# Editing a nanobody against an archaeal SCP2 domain-containing protein

Target, the SCP2 domain-containing protein of Candidatus Helarchaeota archaeon: MKTEIEIIGEMLFATYYSKEKEERDKLTEDWNRTFLITIKEQGTLIVSIIDGEISIKVIEEGEEKPEVDFEMEADVETLTKFTVYSSYGIKDWFKRFGNILRRKVKFKPFRKIRDVIRMARIMGV

Starting nanobody, numbered sequentially along the chain: QVQLQESGGGLVQPGGSLRLSCAASGLTFTFGVYSWYRQAPGKERELVATTGTISGFTQYADSVKGRFTISRDNAKNTVSLQMNSLKPEDTAVYYCNLRVPEFPPSSQYWGQGTQVTVSS

Modelled complex:
């Protein structure tokens, strides 16, 4: 039986690779990062983007977390909204969803907000 | 080691149908994404269809929407591409692709390809 966090991880993975390679390369240009996505009540994914290739793994309970560039936490509803709206330009995205980001998403360290926004644009539709 | 083997290619007249299959072996227990790509002579390889291994995700290139259907049989570790209403411009070598999100970086596997020819 597949867990909900595995299904969410696959949907993120499949969404990225449904883009053409040229689009993927532009989105990830000069952006190599490893980060955690904690999905409330579901678990934690570790995500790595290296040279335009994405990898995603479920972190099992009790597993030691590796060193990462940043972490974020949100519920499933909030993550779904980010993936639907990634095609907006940065200014329009903030105008529409900036309050949701500030209220519904935890991320650390706080100085990494630009990375969180970049990640949302990369992993969205 | 993951291996992919395509089958089902061949010669068909315009308007005909073919069903491609891709058998996967050596799989891990992670989730992943199957895709079909095609490459016509003198053209760049293009994505045709994509499906997840555990989710209901599917997506198609605009040129094949409504004519092609990707499906999987997880018990047999196969993915298939039903191709209906075939046109000469569908002539290409069709490749099965599997991406798995092994950490890090993800791994990508290709089959050897199967020829589809649509000609009178």
């Amino acid at each position: 039986m597949k867990t909900e966090i595995e299904i969410i991880g696959e949907m993120l993975f499949a969404t990225y690779y449904s883009k053409e390679k040229e689009e993927r390369d532009k989105l990830t240009e000069d952006w190599n990062r490893t980060f955690l996505i904690t999905i409330k009540e579901q678990g934690t994914l570790i995500v790595s983007i290296i040279d335009g290739e994405i990898s995603i793994k479920v972190i099992e309970e009790g597993e030691e977390k590796p060193e990462v560039d940043f972490e974020m936490e949100a519920d499933v509803e909030t993550l779904t909204k980010f993936t639907v709206y990634s095609s907006y330009g940065i200014k329009d995205w903030f105008k529409r969803f900036g309050n949701i980001l500030r209220r519904k998403v935890k991320f650390k360290p706080f100085r990494k907000i630009r990375d969180v926004i970049r990640m949302a644009r990369i992993m969205g539709v | 080691q993951v291996q992919l083997q395509e089958s089902g290619g061949g010669l068909v007249q315009p308007g005909g149908s073919l069903r491609l299959s891709c058998a996967a072996s050596g799989l891990t227990f992670t989730f992943g994404v199957y895709s079909w790509y095609r490459q016509a002579p003198g053209k760049e390889r293009e994505l045709v269809a994509t499906t997840g291994t555990i989710s209901g995700f599917t997506q198609y290139a605009d040129s094949v929407k409504g004519r092609f259907t990707i499906s999987r049989d997880n018990a047999k570790n196969t993915v298939s591409l039903q191709m209906n209403s075939l046109k000469p411009e569908d002539t290409a070598v069709y490749y099965c692709n599997l991406r798995v999100p092994e950490f890090p970086p993800s791994s990508q596997y290709w089959g050897q390809g199967t020829q589809v020819t649509v000609s009178s």

All structures and binding outcomes described here are computational predictions, and none was measured.

## CDR1 and neighbouring loops at the target helix

The first candidate, F31I in CDR1, was predicted to lower affinity for the target. Binder Phe31 had rested against Glu6, Gly9 and Glu10 of a target helix and reached Ile56 on a target strand. The smaller isoleucine kept only the glutamates. Glycine leaves a hollow on a helix surface, and in this setting isoleucine apparently failed to fill the space between Gly9 and the strand. A new hydrogen bond from binder Thr30 to target Glu6 did not make up the difference, and the starting design remained the running best.

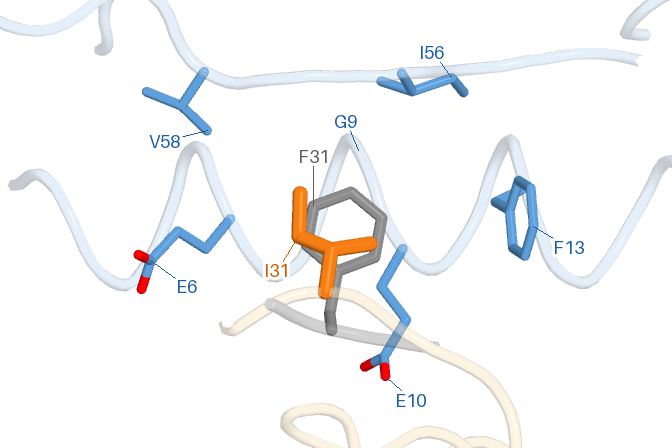
F31I near target Glu6, Gly9, Glu10, Phe13 and Ile56, with the old side chain in gray, the new one in orange and target residues in blue. These views use one predicted model apiece and draw its polar contacts as dashes; only those that persist from model to model count as bonds in the text.

In the F31V/F57T candidate, predicted binding was far weaker than in the running best. Binder Phe57, in CDR2, had covered target Ala14, Thr15 and Ser18, so the edits replaced aromatic rings at separate points along the helix with short, branched side chains. The candidate could not be placed reliably on the target, leaving its contacts unknown. Loss of buried surface was a plausible cause, although neither edit could be blamed individually. Both were discarded.

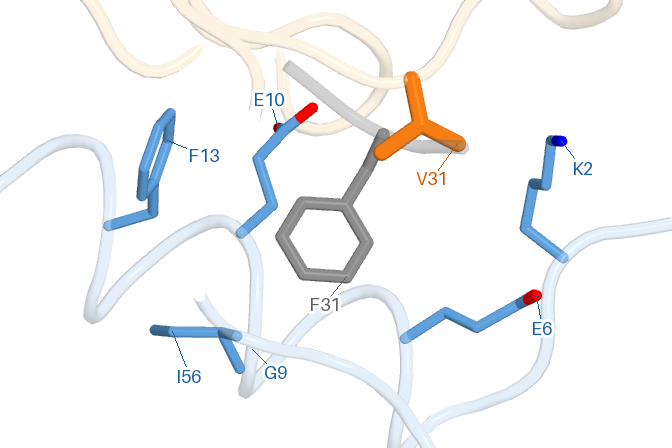
F31V laid onto the pose of the earlier design, beside target Glu6, Gly9, Glu10, Phe13 and Ile56.

The next edits were G32R/P101Y, and the modelled hold on the target became far looser. Binder Gly32 in CDR1 had only grazed target Glu10 and Phe13. Binder Pro101 in CDR3 had lain against target Phe13, Ser55 and Ile56, with a main-chain hydrogen bond to the last. No dependable arrangement of the complex emerged. The much bulkier side chains may have crowded the area around target Phe13, and the pair was dropped.

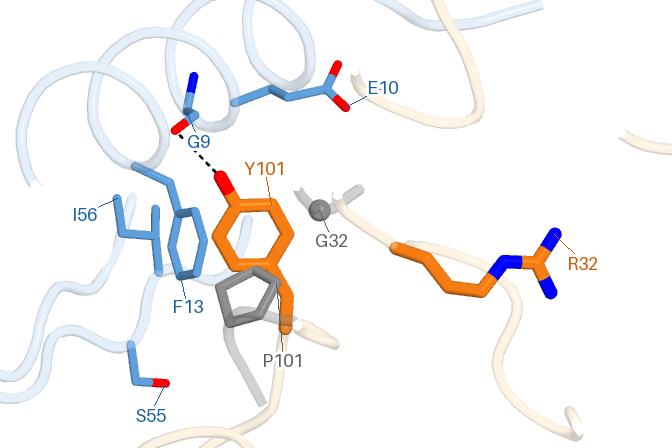
G32R/P101Y with target Gly9, Glu10, Phe13, Ser55 and Ile56.

The G52A candidate was computed to be a weaker binder than the running best. Gly52, in CDR2, had made only marginal contact with target Glu10, whereas alanine sat against it. Binder Glu102 and Ser106 also gained backbone hydrogen bonds to target Ser55. These gains did not explain the decline. The loop may need the conformational freedom of glycine, which was retained.

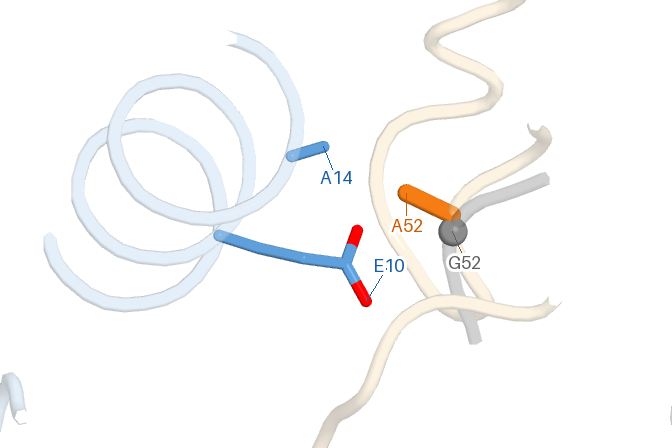
G52A beside target Glu10 and Ala14.

With F31I/P101S, affinity for the target was predicted to increase. This time binder Ile31 gave up target Glu6 but touched Gly9, Glu10, Phe13 and Ile56, spanning helix and strand. Binder Ser101 stayed against target Phe13 and hydrogen-bonded to the backbone of target Ile56, while losing the proline's broader contact with the strand. Nearby, binder Glu102 gained a backbone hydrogen bond to target Ser55, and binder Phe103 reached target Ile56.

Because F31I alone had been unfavourable, the gain required P101S, either for its own effect or in partnership with isoleucine. Removing the rigid proline ring may have let CDR1 and CDR3 settle differently around target Phe13. Both edits were carried forward in the new running best.

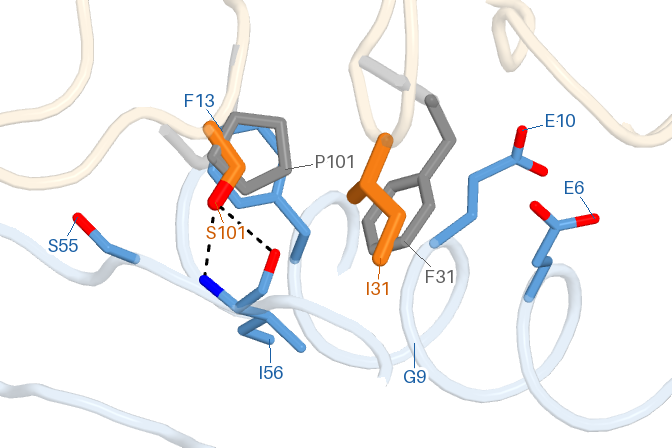
F31I/P101S among target Glu6, Gly9, Glu10, Phe13, Ser55 and Ile56.

## CDR3 and CDR2 at the target's glutamates

In the R99V candidate, the computed interaction with the target was weaker than in the running best. Binder Arg99, in CDR3, had lain along target Phe13 and Tyr17 and formed a salt bridge with target Glu53, despite the like charge of target Arg24 nearby. Valine preserved the aromatic contacts but removed both electrostatic interactions. The salt bridge therefore seemed to be worth more than the repulsion cost, and arginine was kept.

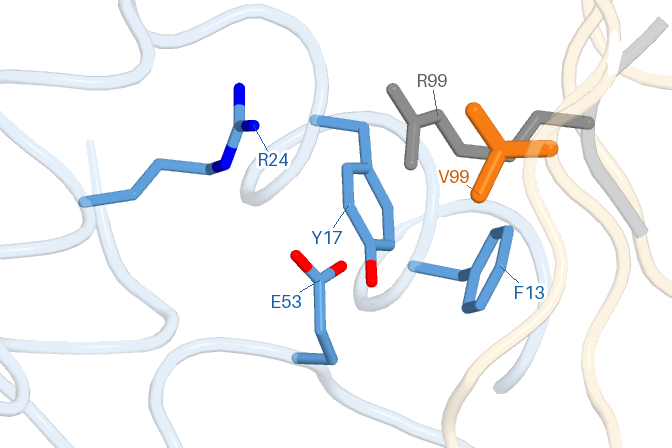
R99V with target Phe13, Tyr17, Arg24 and Glu53.

The edit R99G left the binder's predicted grip far looser. Glycine lost the salt bridge, as valine had, but also lost target Tyr17 and scarcely reached target Phe13. The comparison suggested that covering these rings was a separate contribution of the long arginine side chain, although added loop flexibility could also have mattered. The edit was rejected.

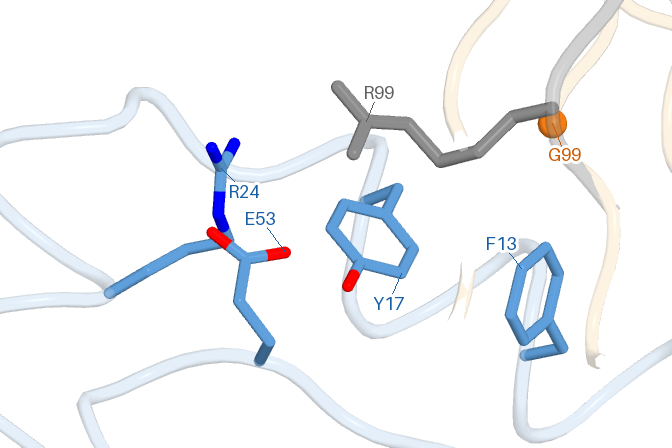
R99G with target Phe13, Tyr17, Arg24 and Glu53.

The S55N/R99K candidate was modelled as a weaker binder than the running best. In CDR2, binder Ser55 had touched target Ile7 and hydrogen-bonded to target Glu10 through both side chain and backbone, and asparagine kept only the backbone bond. Binder Lys99 still lay against target Phe13 and Tyr17 but made no salt bridge to Glu53, so a positive charge did not by itself reproduce the reach and geometry of arginine. The effects of the two edits could not be separated, and neither was kept.

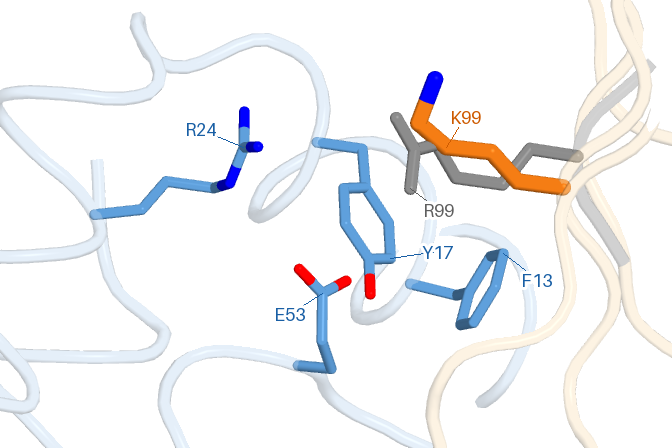
R99K with target Phe13, Tyr17, Arg24 and Glu53.

With I54M/S101T, affinity was expected to fall sharply. Binder Met54 retained the isoleucine's contacts with target Lys2, Glu6 and Glu10 and added Ile7. Binder Thr101 retained the serine's interactions and also pressed against target Ile56. Nothing at the edited positions accounted for so large a decline. Elsewhere, binder Glu102 and Phe103 lost the strand contacts gained with F31I/P101S, so a displaced CDR3 was one possibility. The running best was unchanged.

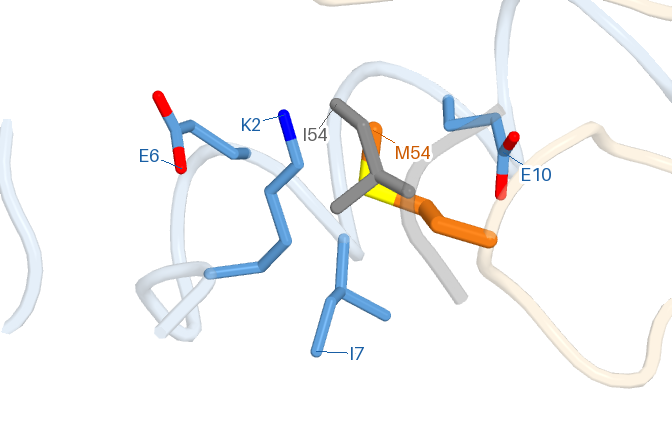
I54M beside target Lys2, Glu6, Ile7 and Glu10.

In the S55F candidate, predicted binding was about as strong as in the running best. Phenylalanine at this CDR2 position kept the contact with target Ile7 and the backbone hydrogen bond to target Glu10, but lacked the hydroxyl that had also bonded to that glutamate. Binder Gly56 and Phe57 formed new backbone hydrogen bonds to Glu10, which may have offset the loss. The edit was not adopted.

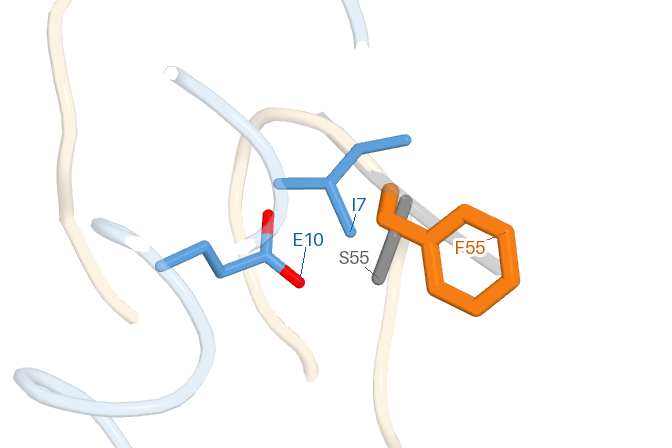
S55F beside target Ile7 and Glu10.

The CDR3 edits R99V/S106N made the modelled hold neither appreciably tighter nor looser. Binder Val99 again touched target Phe13 and Tyr17 without a salt bridge. Binder Asn106 kept the serine's contact with target Phe13 and its hydrogen bond to the backbone of target Ile54, and added hydrogen bonds to target Tyr17 and Ser55. Since R99V alone had been unfavourable in the same background, S106N appeared to compensate, plausibly because its longer amide side chain could reach more polar partners. With no net gain, the pair was set aside.

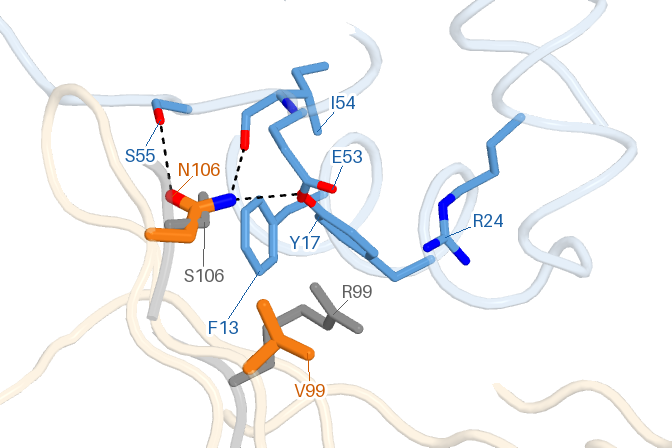
R99V/S106N among target Phe13, Tyr17, Arg24, Glu53, Ile54 and Ser55.

## The target strands and the rim of the interface

The P105V candidate was predicted to be a stronger binder than the running best. Pro105, in CDR3, had merely brushed target Ser55, whereas valine formed a backbone hydrogen bond with it. Binder Ser101 and the backbone of binder Phe103 also gained hydrogen bonds to that serine, and the backbone of binder Pro104 bonded to target Ser48. In exchange, binder Glu102 lost its bond to target Ser55, and Phe103 left target Ile56.

Proline has no backbone amide hydrogen to donate and restricts the shape of a loop. Replacing it probably both supplied a donor and let CDR3 align more closely with the strands. P105V joined F31I/P101S in the running best.

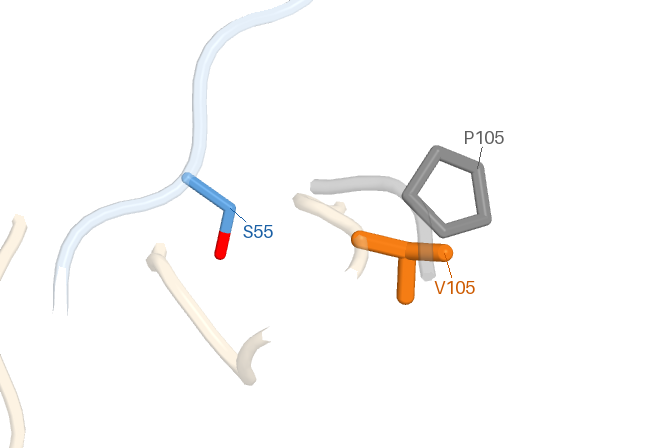
P105V next to target Ser55.

With I54R/V100T, predicted affinity stayed about level. In CDR2, binder Arg54 exchanged the isoleucine's nonpolar contacts with target Lys2 and Glu6 for a salt bridge to Glu6, keeping the backbone hydrogen bond to target Glu10. In CDR3, binder Thr100 only skimmed target Phe13, as valine had. Neither edit was carried forward.

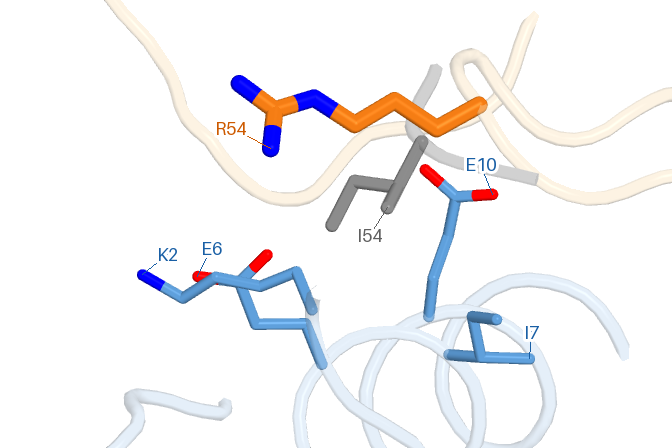
I54R with target Lys2, Glu6, Ile7 and Glu10.

In the candidate carrying I54R alone, computed binding was again about as strong as in the running best. The arginine leaned on target Glu6, formed the same salt bridge and preserved the backbone bond to target Glu10. This implied that V100T had not been masking a benefit. A salt bridge at the edge of an interface competes with water and may yield little, and here binder Ser55 and Phe57 also lost contact with target Ile7 and Glu10, respectively. Isoleucine was retained.

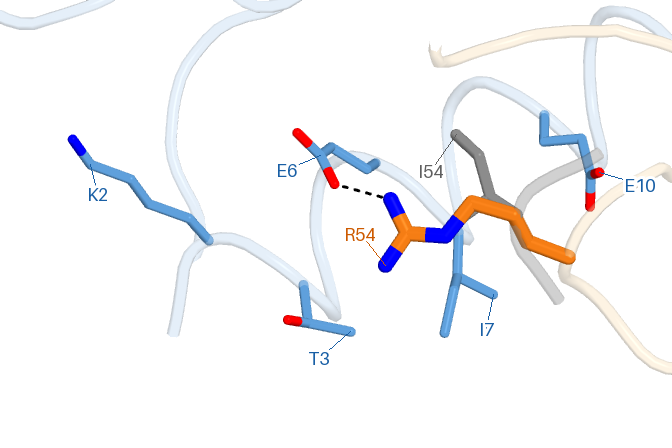
I54R with target Lys2, Thr3, Glu6, Ile7 and Glu10.

The edit E102D left the predicted hold on the target essentially unchanged. Glutamate and aspartate at this CDR3 position each made only glancing contact with target Ser55. Shortening a side chain so little involved, while keeping its charge, presumably altered little at the interface, and the edit was not taken up.

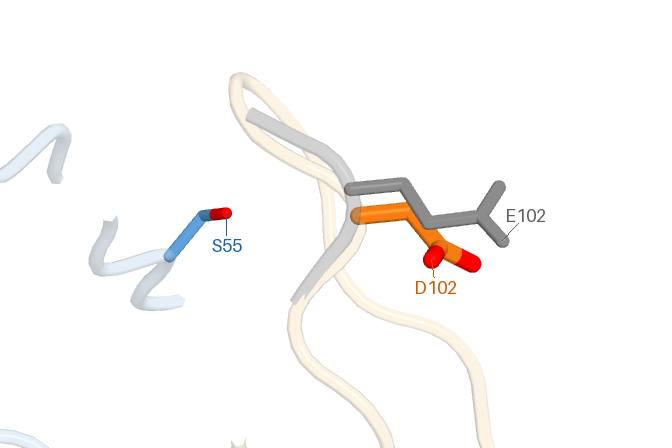
E102D next to target Ser55.

## The interface as a whole

The best design overall was F31I/P101S/P105V. It was predicted to bind more strongly than the starting nanobody, and its interface was modelled with moderate confidence.

Its sequence: QVQLQESGGGLVQPGGSLRLSCAASGLTFTIGVYSWYRQAPGKERELVATTGTISGFTQYADSVKGRFTISRDNAKNTVSLQMNSLKPEDTAVYYCNLRVSEFPVSSQYWGQGTQVTVSS

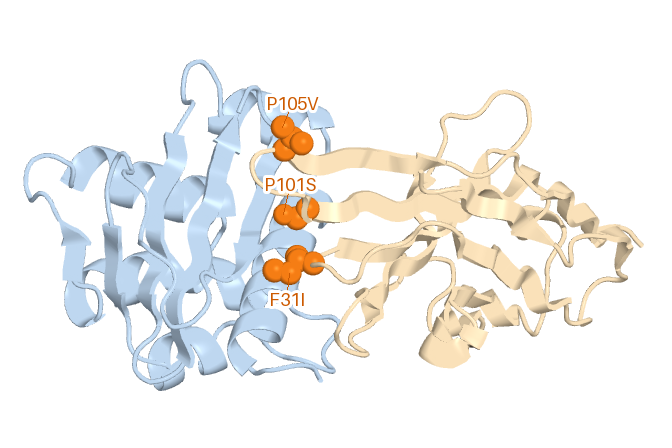
The whole final complex, with the target in pale blue, the binder in pale orange and the F31I/P101S/P105V side chains as orange spheres.

The predictions favoured a binder that surrounded target Phe13 while engaging both helix and strands. On the helix side, this meant a sizeable hydrophobic residue at binder position 31, with isoleucine suitable alongside Ser101 but not Pro101. Binder Val33 and Phe57 also covered the helix, although neither was edited alone. CDR2 held target Glu10 largely through its backbone, preferring glycine to alanine at position 52 and tolerating arginine at 54 or phenylalanine at 55.

In CDR3, the predictions favoured arginine at position 99 to cover target Phe13 and Tyr17 and pair with Glu53, and valine matched it only together with Asn106. They also favoured a small polar serine at 101 and a residue able to donate a backbone hydrogen bond at 105, here valine, with Phe103 lying across the target strands. The edits to avoid, as modelled, were above all the removal of the side chain at 99, the joint shrinking of positions 31 and 57, the joint enlargement of 32 and 101, and the seemingly conservative pair I54M/S101T.